Designing a minibinder against a bacterial HepT-like protein

The target was a bacterial HepT-like domain-containing protein.

Target sequence: MEETKIALFLADFDHQVAQINNIYERLEIKSKALSKNKVTSETVESAGYWLHNLYCAYEDLFKIVSSFWENNIRGDGSFHQSLIRRMLLNIEGVRPSLLSEKAFTHLDELRSFRHVFRHAYSYGLDDERVIHLINRILNNKNIPLVEIQRFKEKVTTLIASRKDSP

Starting binder: MRARRSLSPEQRERLIRAARQGRFLSEEDQALLADAFREDFGPDREERDRDSFESAYSGAGASAEDTRQDFFHFLRFKIQRAYDDD

Predicted complex (target, then binder):
Amino acid sequence: MEETKIALFLADFDHQVAQINNIYERLEIKSKALSKNKVTSETVESAGYWLHNLYCAYEDLFKIVSSFWENNIRGDGSFHQSLIRRMLLNIEGVRPSLLSEKAFTHLDELRSFRHVFRHAYSYGLDDERVIHLINRILNNKNIPLVEIQRFKEKVTTLIASRKDSP
Amino acid sequence: MRARRSLSPEQRERLIRAARQGRFLSEEDQALLADAFREDFGPDREERDRDSFESAYSGAGASAEDTRQDFFHFLRFKIQRAYDDD
């Protein structure tokens, strides 16, 4: 029973990381397209949409982590912090942190863009801002990805070493 | 018929989930989106937007499938924004 839940968690985690990498591949192609070919409003909007998808994919990873590790934490409202900010926490006796401050700062720029993207008063996105963000996100993608892999290694070791687990 | 918005709430939820997961859209969903987009924006707009994506991705290392998937995800996004604006 517990082994099945652990196997499902690791499978969901790995699958979600694969989706994040799929979205990075899409963004790589878009970065090349926007630098090589004529920029149009349609292609800038599409790029903004995929940046939005990227953050949603990270958020879904954070939900997988939170659902599995934090599900039994008491004190509703004790986590007034946003989901991404909770990923900074080393929760004693529960789980290590998922993200360092550096990875958090990087991904928080993407989270902030999602808010702008959702609340745009016009359909025009700033091309230069979108292109700059894509390039920054791609250039630094390994910061969060390396840490996410390290988290998986730590929790795999933690699970293997649990001696009070039923 | 098309005046009532061509995507049901259930269809929209399924398509939003696919987008959040970065998943490729099925041929059935591609056809659904093409029909909905033509109804809401017209066939001339669909053709122009398709050509824009094909041109933008030319020589950028994208497969034809990758280009098509990005185009259909864009159609989904535009339809959703049109629904939200009404």
């Amino acid at each position: 029973m517990e082994e099945t839940k652990i196997a499902l968690f690791l499978a969901d985690f790995d699958h979600q990381v694969a989706q994040i990498n799929n979205i990075y591949e899409r963004l790589e192609i878009k970065s090349k397209a926007l630098s090589k070919n004529k920029v149009t409003s349609e292609t800038v909007e599409s790029a903004g949409y995929w940046l939005h998808n990227l953050y949603c994919a990270y958020e879904d990873l954070f939900k997988i982590v939170s659902s599995f590790w934090e599900n039994n934490i008491r004190g509703d409202g004790s986590f007034h912090q946003s989901l991404i900010r909770r990923m900074l926490l080393n929760i004693e006796g529960v789980r290590p942190s998922l993200l360092s401050e550096k990875a958090f700062t990087h991904l928080d720029e993407l989270r902030s863009f999602r808010h702008v993207f959702r609340h745009a008063y016009s359909y025009g996105l700033d091309d230069e801002r979108v292109i700059h963000l894509i390039n920054r996100i791609l250039n630094n993608k390994n910061i969060p990805l390396v840490e996410i892999q390290r988290f998986k290694e730590k929790v795999t070791t933690l699970i293997a070493s649990r001696k009070d687990s039923p | 018929m098309r005046a009532r918005r061509s995507l049901s709430p259930e269809q929209r939820e399924r398509l939003i989930r696919a987008a959040r997961q970065g998943r490729f859209l099925s041929e059935e969903d591609q056809a659904l989106l093409a029909d909905a987009f033509r109804e809401d924006f017209g066939p001339d707009r669909e053709e122009r937007d398709r050509d824009s994506f094909e041109s933008a991705y030319s020589g950028a290392g994208a497969s034809a499938e990758d280009t098509r998937q990005d185009f259909f995800h864009f159609l989904r996004f535009k339809i959703q924004r049109a629904y939200d604006d009404d």

None of these binders was made or assayed, so every structure and every effect on binding is a computed prediction.

The first design, D70E+F74P, scored far below the starting binder, its parent, and could not be placed reliably on the target. In the parent's fourth helix, D70 formed salt bridges with target R26 and K30, while F74 lay against target E42 and S46. Proline removes the ring and disrupts helices, making it the likelier culprit, although neither substitution was tried alone.

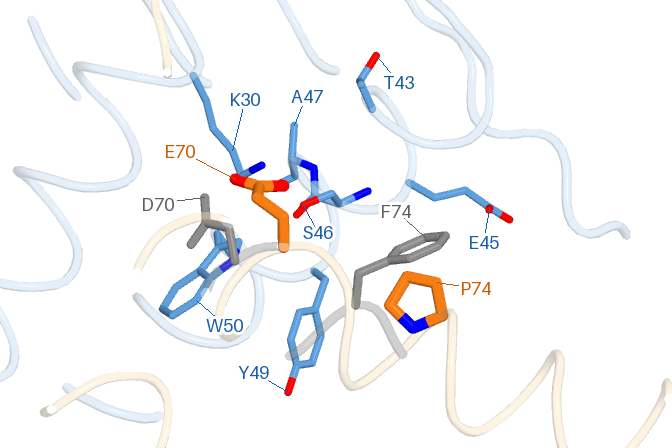
D70E+F74P near target K30, E45 and S46, with old side chains gray, new ones orange and target residues blue. Only one of the repeated predictions is pictured each time, with dashes for its possible hydrogen bonds; only those that persist from model to model count as bonds in the text.

F24Y, in a binder loop, was predicted to diminish binding greatly. F24 had only grazed target R26, yet adding a hydroxyl left the binding geometry uncertain. So marginal a contact did not explain the loss.

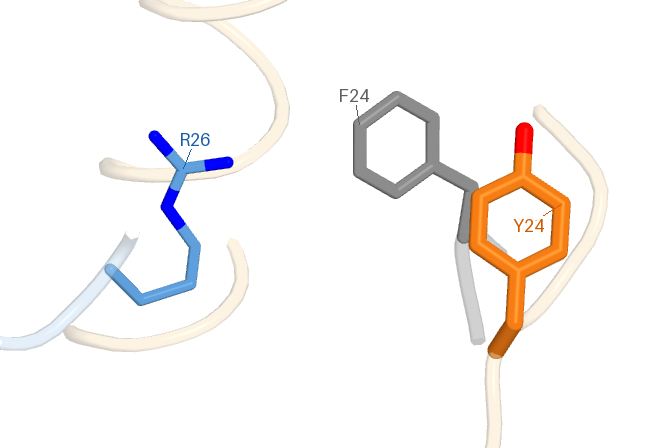
F24Y beside target R26.

A62W+R81Y scored far below the parent, with no dependable placement. Loop residue A62 had just brushed target I29, and R81, in the fourth helix, had paired with target E45. Either the bulk of tryptophan or the loss of arginine's positive charge could have been responsible.

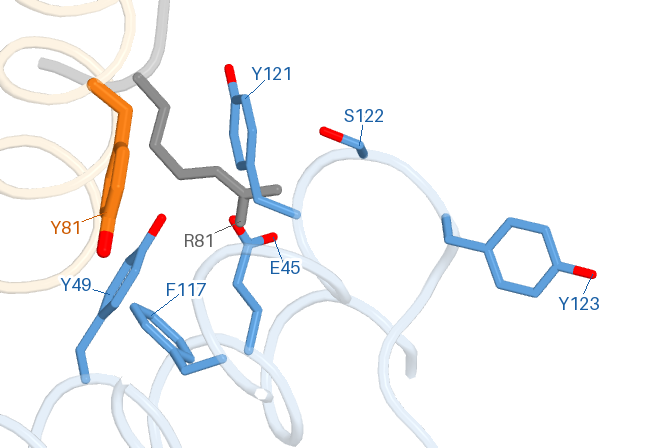
R81Y near target E45, Y49 and F117.

For S52Y, in the third helix, predicted binding fell steeply. The small serine had hydrogen-bonded to target T40. No trustworthy complex emerged with tyrosine, whose long, rigid ring may not have fitted there.

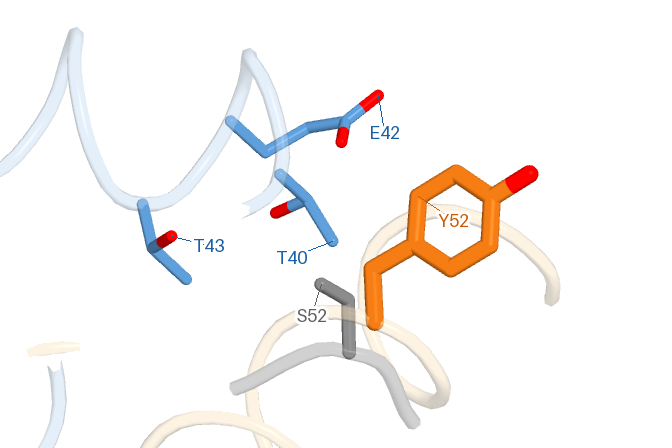
S52Y near target T40, E42 and T43.

F53H, one residue along, also scored far below the parent and gave no reliable arrangement. F53 had rested against target E42 and S46. A smaller, more polar ring probably covered this surface poorly.

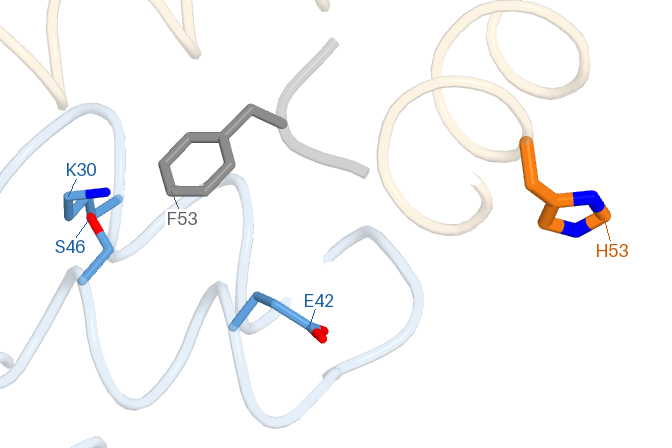
F53H near target K30, E42 and S46.

F74Y was predicted to boost binding and became the parent. Tyrosine kept the ring's contacts with target E42 and S46. Elsewhere, binder S52 gained a hydrogen bond to target E42, and binder D66 a backbone hydrogen bond with target R26. A hydroxyl plausibly suited these polar surroundings, though it had no evident bonding partner itself.

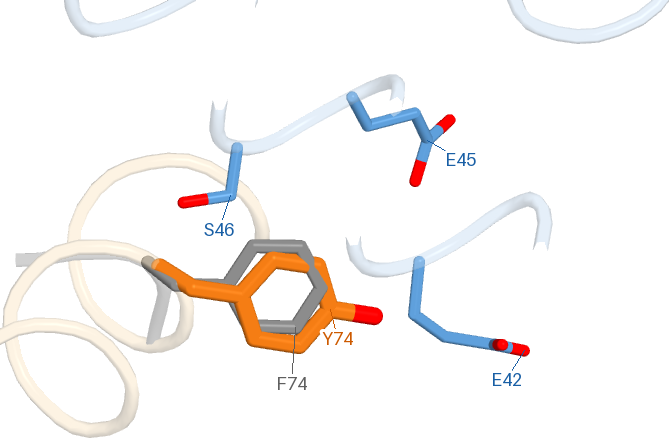
F74Y near target E42, E45 and S46.

F53M scored far below this new parent, in which F53 touched target E42, T43 and S46. The methionine variant could not be docked with any certainty. Since methionine is also nonpolar, the position seemed to need phenylalanine's shape as well as its hydrophobicity.

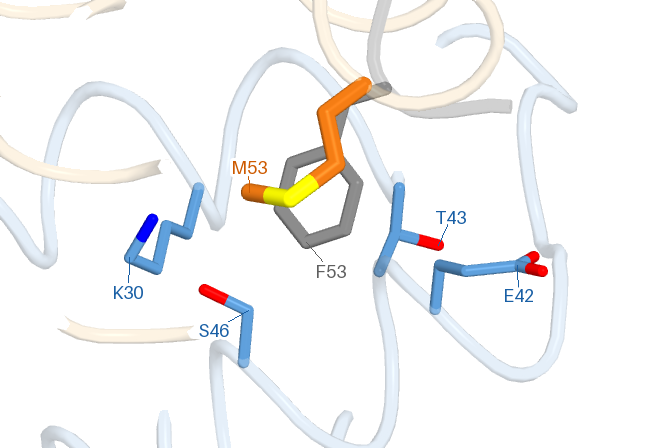
F53M near target E42, T43 and S46.

Together, S52L+Y74H were predicted to diminish binding. Leucine replaced serine's hydrogen bonds to target T40 and E42 with packing against E42 alone, and histidine kept E42 but lost S46. Binder F53 and A56 also lost contact with target E42 and T43, respectively. New contacts, from binder A60 to target K32 and binder R81 to the backbone of target Y121, apparently did not compensate. The cost could not be assigned to either substitution.

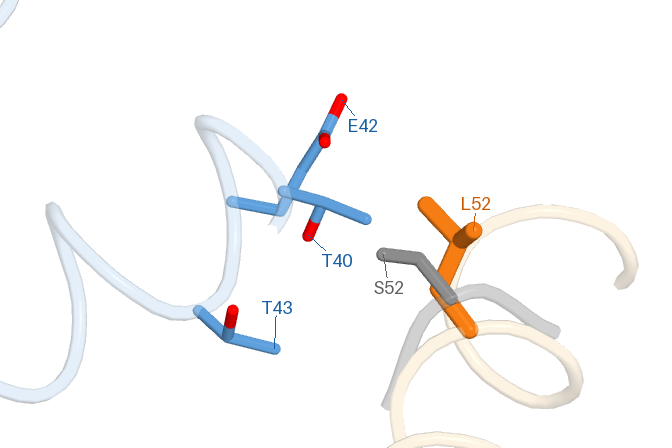
S52L near target T40, E42 and T43.

With F53T, the design scored far below the parent and its placement was again unresolved. Threonine is short and favors helices less, and probably could not span target E42, T43 and S46. Like histidine and methionine, it lacked the broad nonpolar face of phenylalanine.

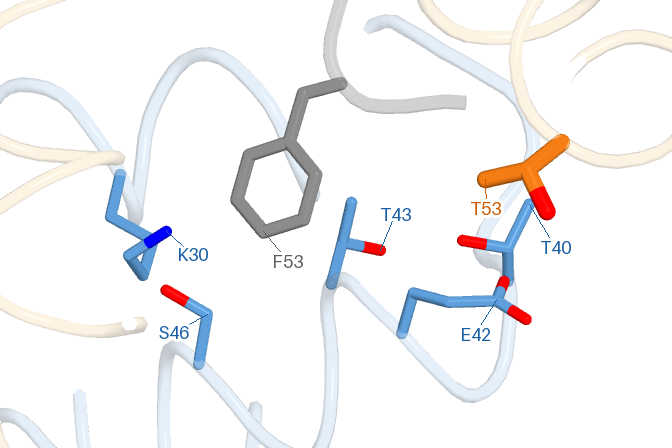
F53T near target E42, T43 and S46.

R76F, in the fourth helix, scored above the parent and was carried forward with F74Y. Arginine had hydrogen-bonded to target Y49, whereas phenylalanine scarcely reached it, and binder A60 gained contact with target K32. The hydrogen bond was evidently dispensable, but the contacts gave no clear reason for the gain.

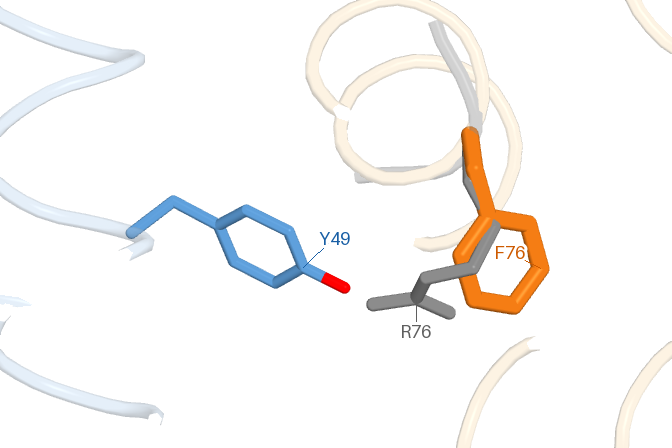
R76F beside target Y49.

Y74L was predicted to diminish binding sharply. Leucine still met target E42 and S46 and added E45, but binder F53 lost contact with target E42 and T43. Gains elsewhere, including a salt bridge from binder R20 to target D60, did not rescue the design. A six-membered ring at 74 may have helped seat F53, which would also fit the histidine result.

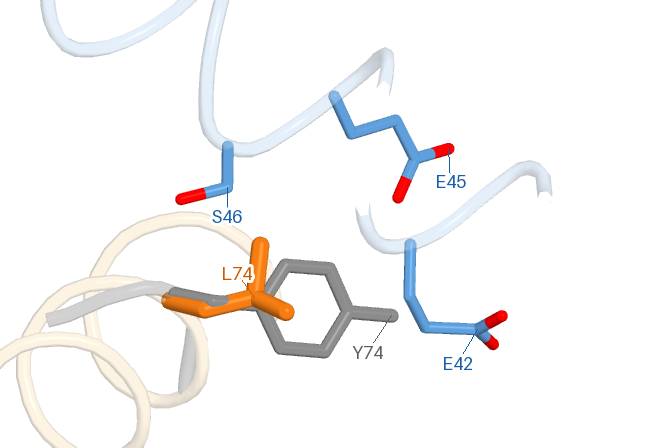
Y74L near target E42, E45 and S46.

The pair Y57F+K78R scored far below the parent. In the third helix, Y57 had contacted target I29 and A33 and hydrogen-bonded to K30. Phenylalanine lost that bond and I29, lying instead against target K30, A33, T43 and S46. In the fourth helix, K78's salt bridge with target E45 dwindled to a faint contact with arginine. Both conservative substitutions thus removed a polar interaction, and either might have mattered.

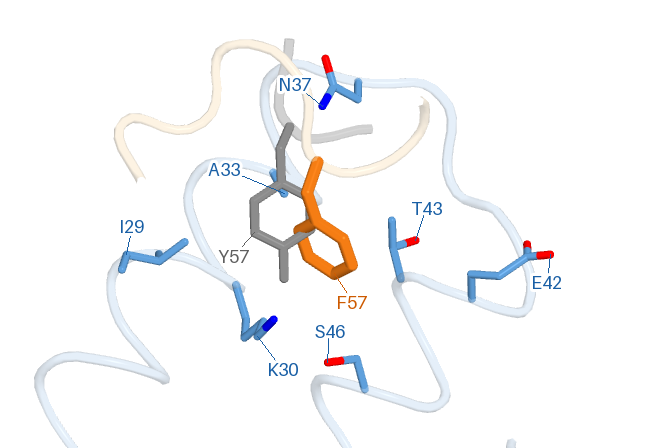
Y57F near target I29, K30 and A33.

A56S, in the third helix, was predicted to boost binding and joined F74Y and R76F in the parent. Serine retained the backbone hydrogen bond with target N37 and added contact with target T43. A small polar side chain may have suited these neighbors, but alanine also reached T43 in other designs, so that contact was an incomplete explanation.

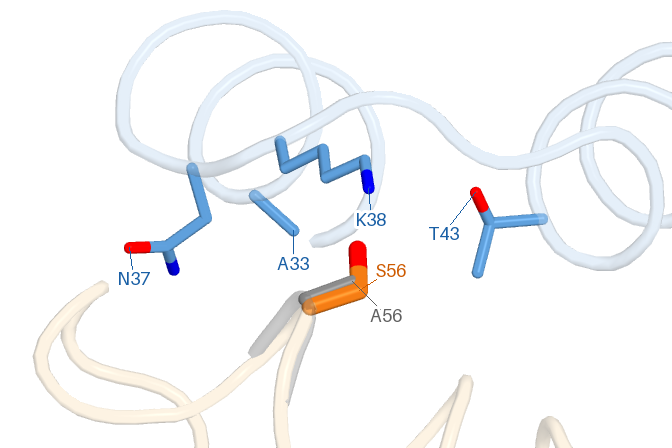
A56S near target N37 and T43.

G22N+S56A scored below the parent. Loop residue G22 had only skimmed target N22, I23 and W50, whereas asparagine hydrogen-bonded to target R26 and the backbone of target N22, and pressed against W50. However, binder D66 lost its salt bridge with R26, perhaps through competition, and binder Q21 and S52 lost hydrogen bonds. Alanine at 56 kept serine's contacts but reversed a favorable substitution, so the asparagine could not be blamed alone.

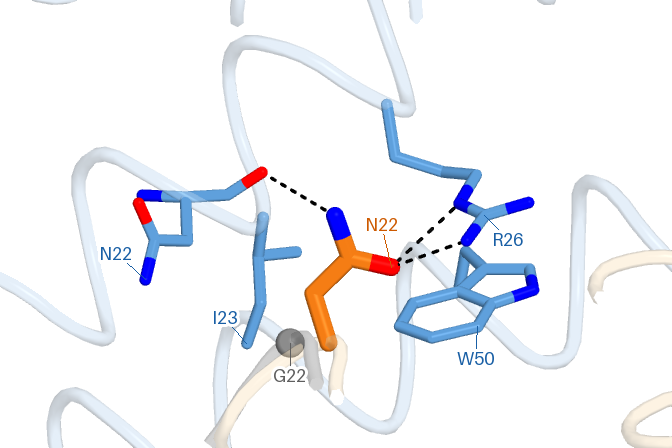
G22N near target N22, R26 and W50.

Predicted binding was diminished by A60Y. This loop alanine had nestled against target K32 and A33, while tyrosine kept A33 and traded K32 for K36. The larger side chain may have prevented the loop from sitting as closely.

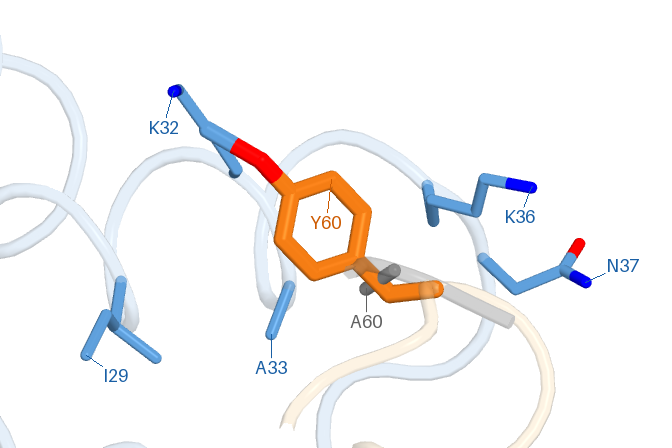
A60Y near target K32, A33 and K36.

D66K, in the fourth helix, scored far below the parent. Aspartate had formed a salt bridge and a backbone hydrogen bond with target R26 and had contacted I29. Lysine retained only a glancing touch on I29, and the binder shifted on the target. Placing a positive charge beside R26 probably turned attraction into repulsion.

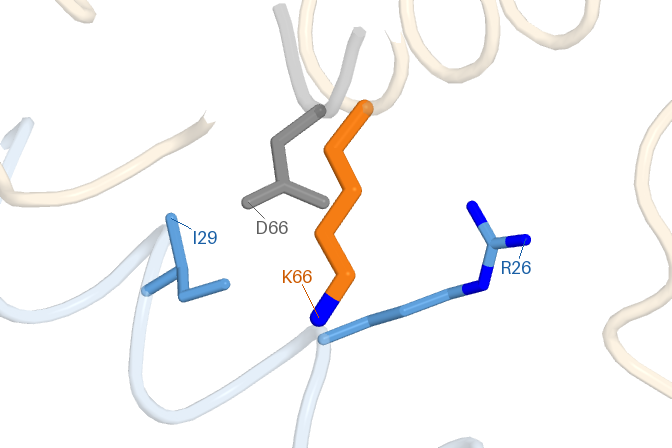
D66K near target R26 and I29.

A19G+S52I scored above the parent and was kept. In the first helix, A19 had leaned on target Y49, whereas glycine made a backbone hydrogen bond with target N53. Isoleucine replaced serine's hydrogen bonds with packing against both target T40 and E42, and acidic binder D49 lost its packing against E42. Its compact, branched shape may have fitted better than tyrosine or leucine, but the two substitutions were not separated.

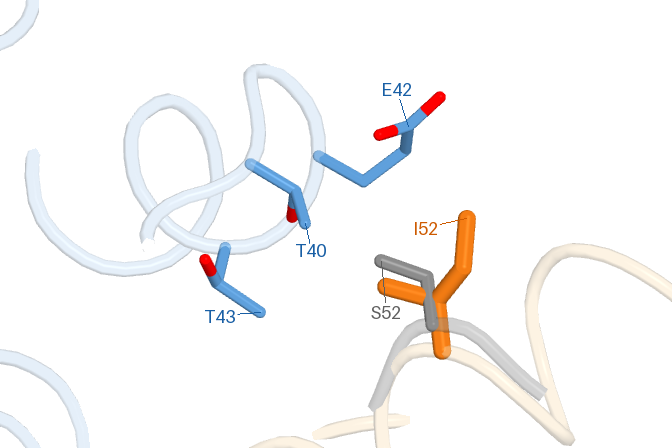
S52I near target T40, E42 and T43.

That design was the best overall. Carrying A19G+S52I+A56S+F74Y+R76F, it scored far above the starting binder and had a confidently modelled interface.

Final binder: MRARRSLSPEQRERLIRAGRQGRFLSEEDQALLADAFREDFGPDREERDRDIFESSYSGAGASAEDTRQDFFHYLFFKIQRAYDDD

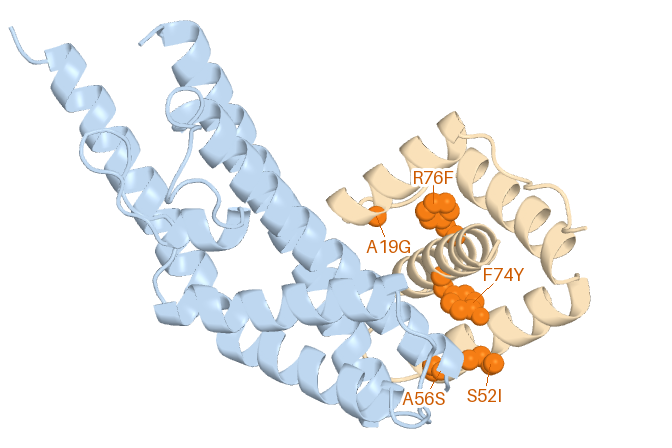
The final complex, with the target pale blue, the binder pale orange and side chains differing from the start as orange spheres.

The predictions favored an interface carried mainly by the binder's third and fourth helices, with aromatic rings over target E42 and S46: phenylalanine at binder 53 and preferably tyrosine at 74. Around them, the best model retained complementary charges, with binder D66 and D70 facing target R26, D70 also reaching K30, and binder K78 facing target E45. Binder Y57 hydrogen-bonded to target K30, while binder H73 and F77 covered target W50 and Y49, although those two positions were never varied.

At other binder positions, the predictions favored serine at 56, alanine at 60 and phenylalanine at 76, with glycine at 19 and isoleucine at 52 supported only as a pair. They argued against histidine, methionine or threonine at 53, leucine at 74, tyrosine at 24, 52 or 60, and a positive charge at 66. Proline within the fourth helix and removal of the hydroxyl at 57 also looked risky, though each was seen only alongside another substitution.